Client: A tryptophan sits on a loop in the site I want a nanobody to cover, on a glutaredoxin from Actinomycetota.

The target is: MSRIQMYTTRWCGYCVRAKALLDSKGLAYEEIHLDDDPAFRQKLFDLTGGWTVPQILIDDRPIGGYTELWRLDREGRLDELLAA

The starting nanobody is: QVQLVETGGGLVQPGGSLRLSCTASGFTVSDAIMNWVRQAPGKGLEWLSGIYSDDGETYYADSVKGRFTISRDNAKNTLYLQMNSLQPDDTAVYFCAKADPGSGNPRSLDGYDIWGQGTQVTVSS

How do they meet?

Consultant: Every structure and binding verdict here comes from computation, with no experimental measurement behind it. Numbering each chain sequentially, that tryptophan is the target's Trp51. Together with Arg41 and Phe45, it forms a patch facing the binder's CDR2 loop and nearby residues. The binder's CDR3 loop hydrogen-bonds, largely through its backbone, to target Thr52, Gln55, Tyr66, Thr67 and Glu68. Each round is compared with the baseline, the best design so far.

Client: What does the binder substitution Y52L do in CDR2?

Consultant: It scores above the starting design and becomes the baseline. Leucine lies against target Arg41 and Trp51, as tyrosine does. A smaller hydrophobic side chain may fit more comfortably, though the unchanged partners leave the reason open.

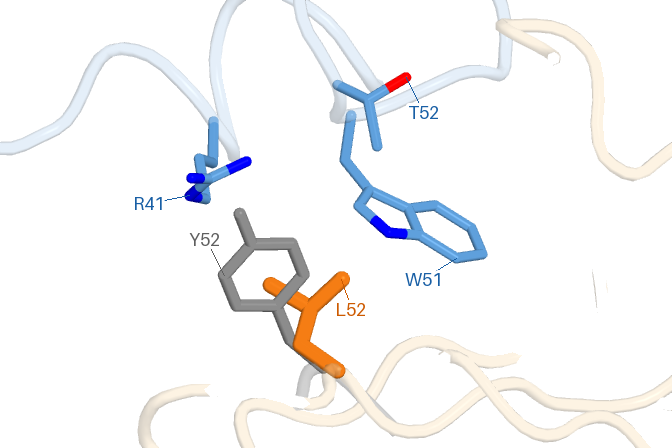
Binder substitution Y52L, with the old side chain gray, the new one orange, and target Arg41, Trp51 and Thr52 blue. Only one of the repeated predictions is pictured each time, with dashes for its possible hydrogen bonds; the description keeps to bonds found in a majority of the models.

Client: And G104P, in CDR3?

Consultant: It ranks far lower. The glycine backbone hydrogen-bonds to target Gln55 and Glu68, whereas the proline variant has no reliable placement. Proline restricts the backbone and adds bulk, either of which could disturb this loop.

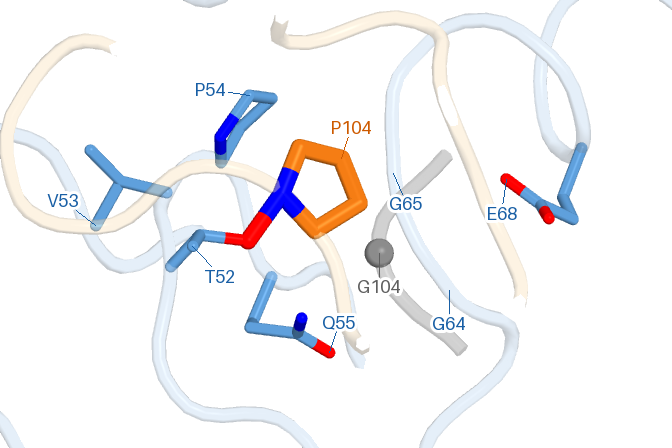
G104P amid target Thr52, Gln55 and Glu68.

Client: What about P106G, further along that loop?

Consultant: Predicted binding is much weaker. Proline rests against target Gly49, Gly50 and Trp51, and with glycine the complex becomes uncertain. The ring may supply both contact surface and stiffness.

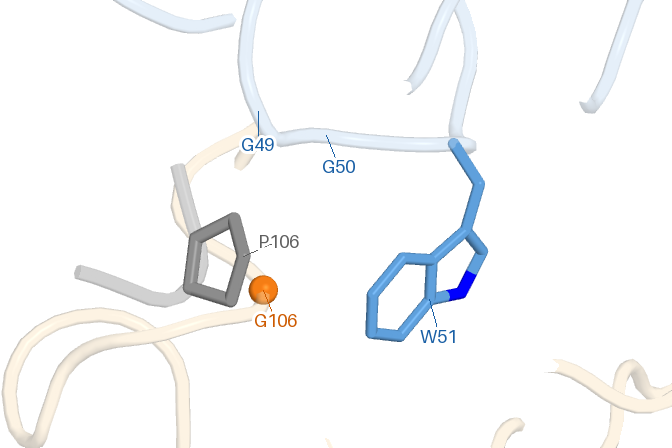
P106G beside target Gly49, Gly50 and Trp51.

Client: How does G102D fare, also in CDR3?

Consultant: It scores far below the baseline. Binder Gly102 hydrogen-bonds to the backbone of target Tyr66 and Thr67, while aspartate yields no dependable arrangement. Such a close approach between main chains may suit only glycine.

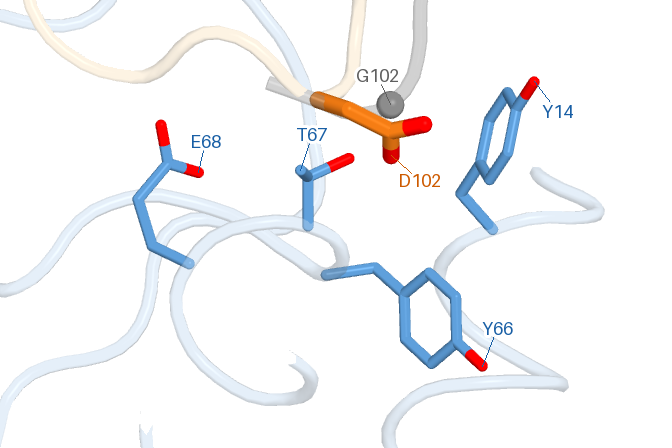
G102D near target Tyr14, Tyr66, Thr67 and Glu68.

Client: What happens with P106S?

Consultant: This ranks far lower. Proline's contacts with the target's Trp51 loop give way to an uncertain docking. Serine, like glycine, presumably cannot stand in for the rigid ring.

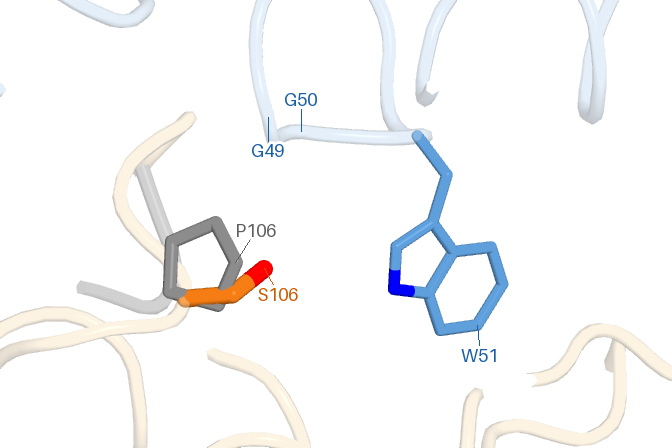
P106S next to target Gly49, Gly50 and Trp51.

Client: Suppose CDR2 takes E57S and Y59M together?

Consultant: Predicted binding is stronger, and both join Y52L in the baseline. Binder Ser57 settles against target Arg41, which glutamate only grazes. Binder Met59 keeps tyrosine's contacts with target Arg41, Phe45 and Trp51 and adds Gln42. Nearby, binder Asp54 and Asp55 gain salt bridges to Arg41, and binder Leu52 reaches target Thr52, although CDR3 gives up some contacts. CDR2 may seat better around the arginine, but neither substitution can be credited alone.

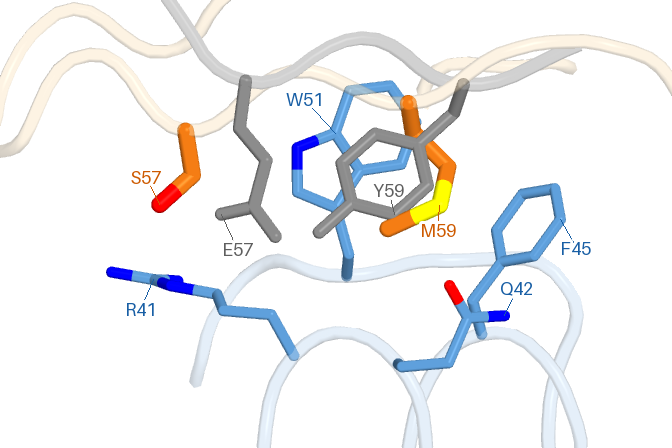
E57S and Y59M with target Arg41, Gln42, Phe45 and Trp51.

Client: What does P106G do on this baseline?

Consultant: It ranks lower. Proline leans on target Trp51, while glycine only skims that area. Despite new hydrogen bonds elsewhere, the salt bridges to target Arg41 and the bond from binder Gly104 to target Gln55 disappear, suggesting that a looser loop shifts the wider interface.

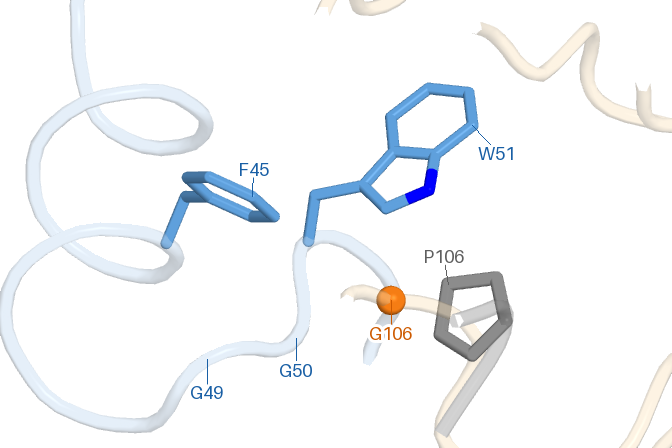
P106G near target Phe45, Gly49, Gly50 and Trp51.

Client: And G50V, in the binder's CDR2?

Consultant: The design scores below the baseline. Valine presses on target Trp51, which glycine hardly reaches, but binder Leu52, Ser57 and Arg107 lose their respective contacts with target Thr52, Arg41 and Phe45. Filling this space may push other residues out of position.

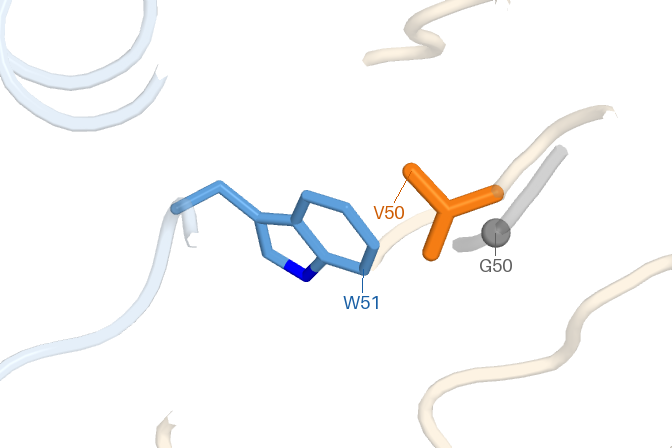
G50V facing target Trp51.

Client: What about G50E?

Consultant: Predicted binding is far weaker. Glycine's faint contact with target Trp51 is replaced by no trustworthy arrangement at all. Added bulk is again a plausible cause, perhaps compounded by burying a charge beside the indole ring.

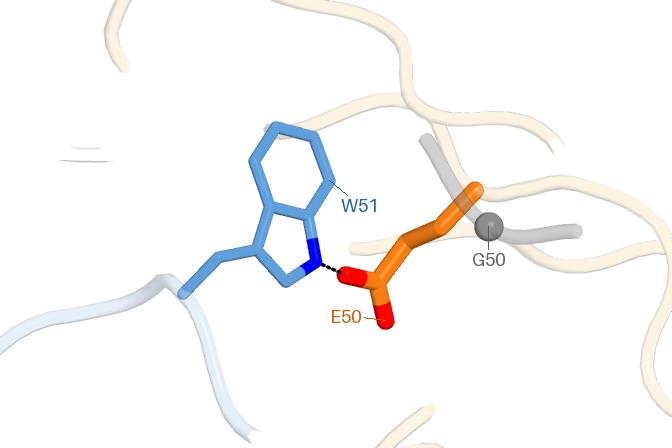
G50E alongside target Trp51.

Client: Back in CDR3, where does G104R land?

Consultant: Far below the baseline. The binder cannot be placed with confidence, so glycine's bonds to target Gln55 and Glu68 have no clear counterpart. Arginine is probably too large for this stretch of loop.

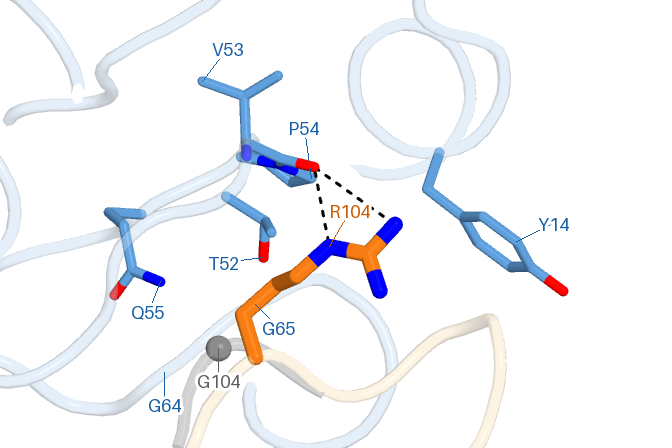
G104R among target Tyr14, Thr52, Pro54 and Gln55.

Client: How about G102H?

Consultant: It ranks much lower. Histidine keeps glycine's backbone bonds to target Tyr66 and Thr67, and adds packing and a hydrogen bond with target Tyr14. However, binder Trp47, Leu52 and Ser57 let go of target Trp51, Thr52 and Arg41, respectively. Accommodating the ring seems to cost the fit elsewhere.

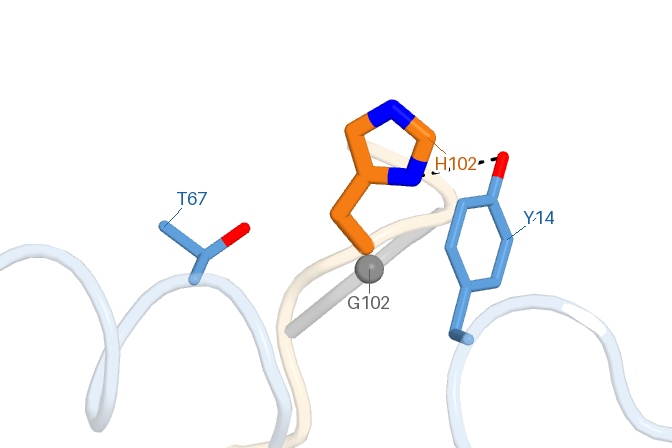
G102H with target Tyr14 and Thr67.

Client: And G102L?

Consultant: Predicted binding is much weaker. Where glycine pairs with the target backbone, leucine leaves the docking unresolved. Since leucine is uncharged, size looks a likelier problem at this position than charge.

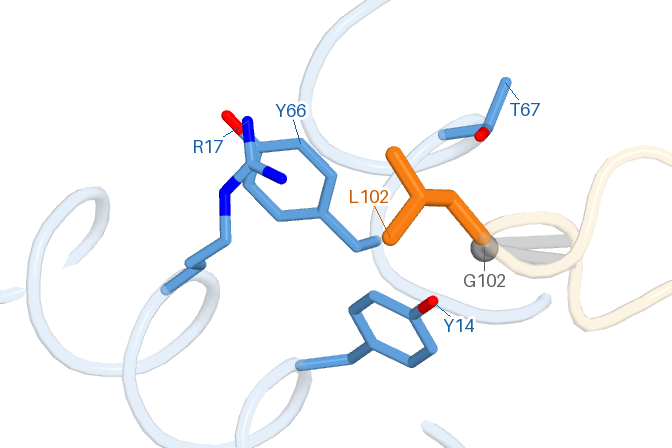
G102L beside target Tyr14, Arg17, Tyr66 and Thr67.

Client: What does G102Q give?

Consultant: It scores far below the baseline. The backbone bonds survive, and glutamine lies against target Tyr14 and Tyr66. Yet binder Asp100 loses its packing against target Thr67, and CDR2 loses contacts with target Thr52 and Arg41, again suggesting displacement.

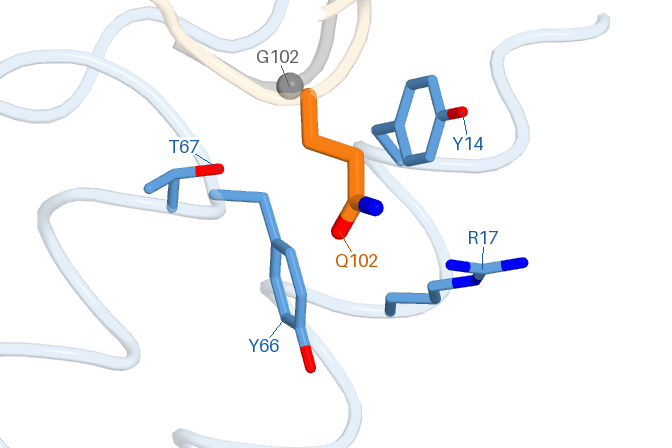
G102Q near target Tyr14, Arg17, Tyr66 and Thr67.

Client: And G102M?

Consultant: That also ranks far lower. Methionine retains the backbone bonds and meets the same target tyrosines, but packing against target Thr52 and Thr67 is lost, as is binder Asp55's salt bridge. As with histidine and glutamine, a salt bridge appears between binder Asp110 and target Arg71 without rescuing the design.

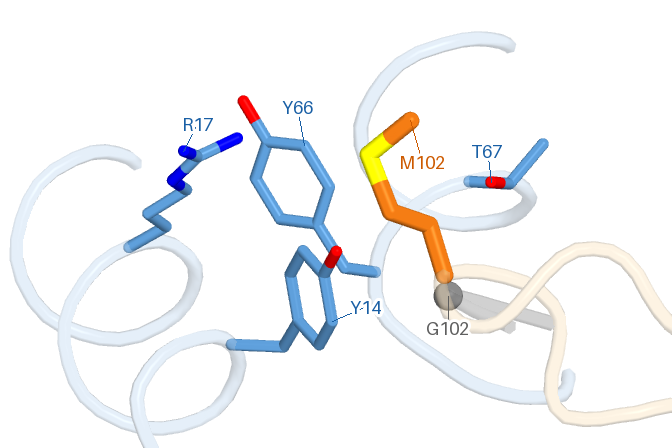
G102M facing target Tyr14, Arg17, Tyr66 and Thr67.

Client: What is the effect of S57M in CDR2?

Consultant: It ranks about level, so the baseline keeps serine. Either side chain contacts target Arg41. Binder Asp55 loses its salt bridge while binder Ser103 regains a backbone bond to target Thr67, among other exchanges that may cancel out.

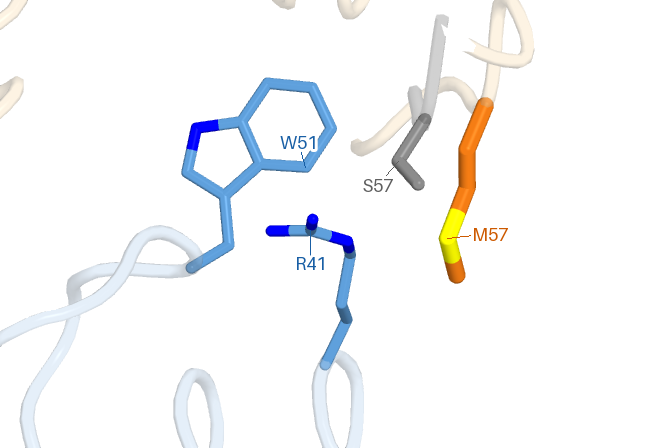
S57M next to target Arg41 and Trp51.

Client: How does G104D compare?

Consultant: Predicted binding is far weaker. Aspartate hydrogen-bonds to target Trp51, Thr52 and Gln55, but glycine's backbone bond to target Glu68 goes. So do binder Ser103's bond to target Thr52 and binder Trp47's contact with Trp51. Taken with proline and arginine, this suggests the loop's fit depends on glycine, whatever new bonds a side chain offers.

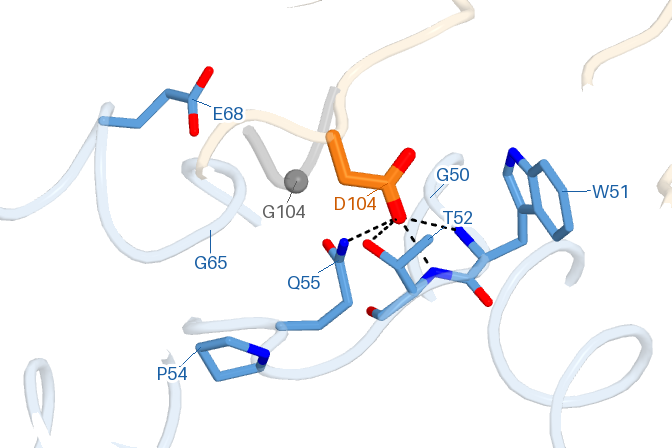
G104D amid target Trp51, Thr52, Gln55 and Glu68.

Client: What about a round combining S57W and P106Y?

Consultant: The pair scores below the baseline. Binder Trp57 keeps target Arg41 and adds Trp51, while binder Tyr106 extends proline's Trp51 contact to target Gly50 and Thr52. The salt bridges to Arg41 vanish, however. The larger rings may unseat CDR2, but their separate effects are unknown.

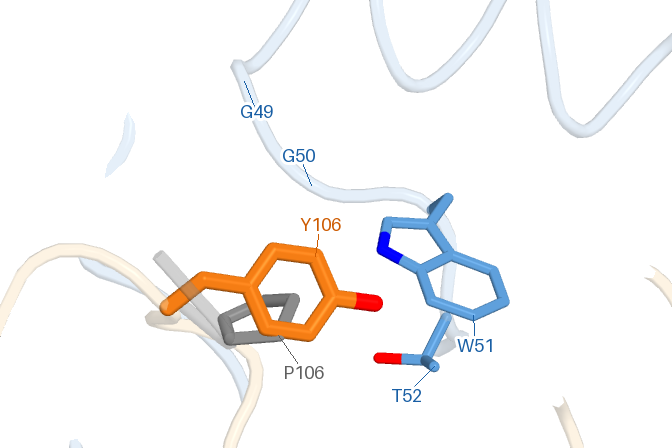
P106Y, from the paired substitution, beside target Gly49, Gly50, Trp51 and Thr52.

Client: And N105K, in CDR3?

Consultant: It ranks higher and is carried forward. Asparagine only brushes target Glu68, whereas lysine lies along target Ile63, Gly64 and Glu68, and binder Ser103 recovers its backbone bond to target Thr67. The longer chain probably adds useful packing. Its positive charge may also suit the glutamate, though no salt bridge is modelled.

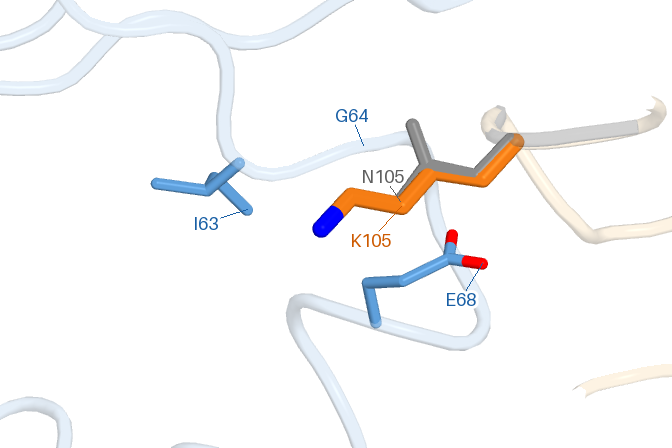
N105K with target Ile63, Gly64 and Glu68.

Client: Which design is best overall?

Consultant: The one carrying Y52L, E57S, Y59M and N105K. It scores far above the start, with moderate confidence in its predicted interface.

Its sequence is: QVQLVETGGGLVQPGGSLRLSCTASGFTVSDAIMNWVRQAPGKGLEWLSGILSDDGSTMYADSVKGRFTISRDNAKNTLYLQMNSLQPDDTAVYFCAKADPGSGKPRSLDGYDIWGQGTQVTVSS

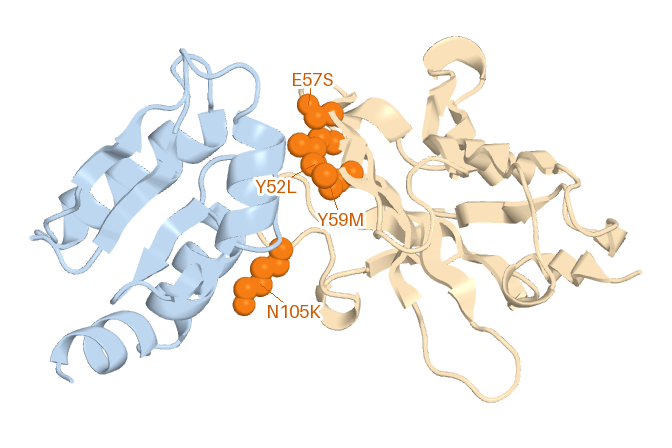
The whole final complex, with the target pale blue, the binder pale orange and the side chains changed from the start as orange spheres.

Client: So what does this target want from a binder?

Consultant: Around target Arg41, Phe45 and Trp51, the predictions favor medium-sized hydrophobic side chains at binder Leu52 and Met59, supported by framework Trp47. Acidic binder Asp54 and Asp55 pair with the arginine. Serine and methionine do about equally well at binder position 57, and the case for Met59 rests on its pairing with Ser57.

In CDR3, they favor Gly102 and Gly104, whose backbones bond to target Tyr66, Thr67, Gln55 and Glu68. They also favor a long, positive lysine at binder position 105 and a rigid proline at 106, against the target's tryptophan loop.

They argue against adding side chains at binder Gly50, Gly102 or Gly104, and against replacing Pro106. Extra local contacts there repeatedly come with losses elsewhere, so judge each substitution by the whole predicted interface.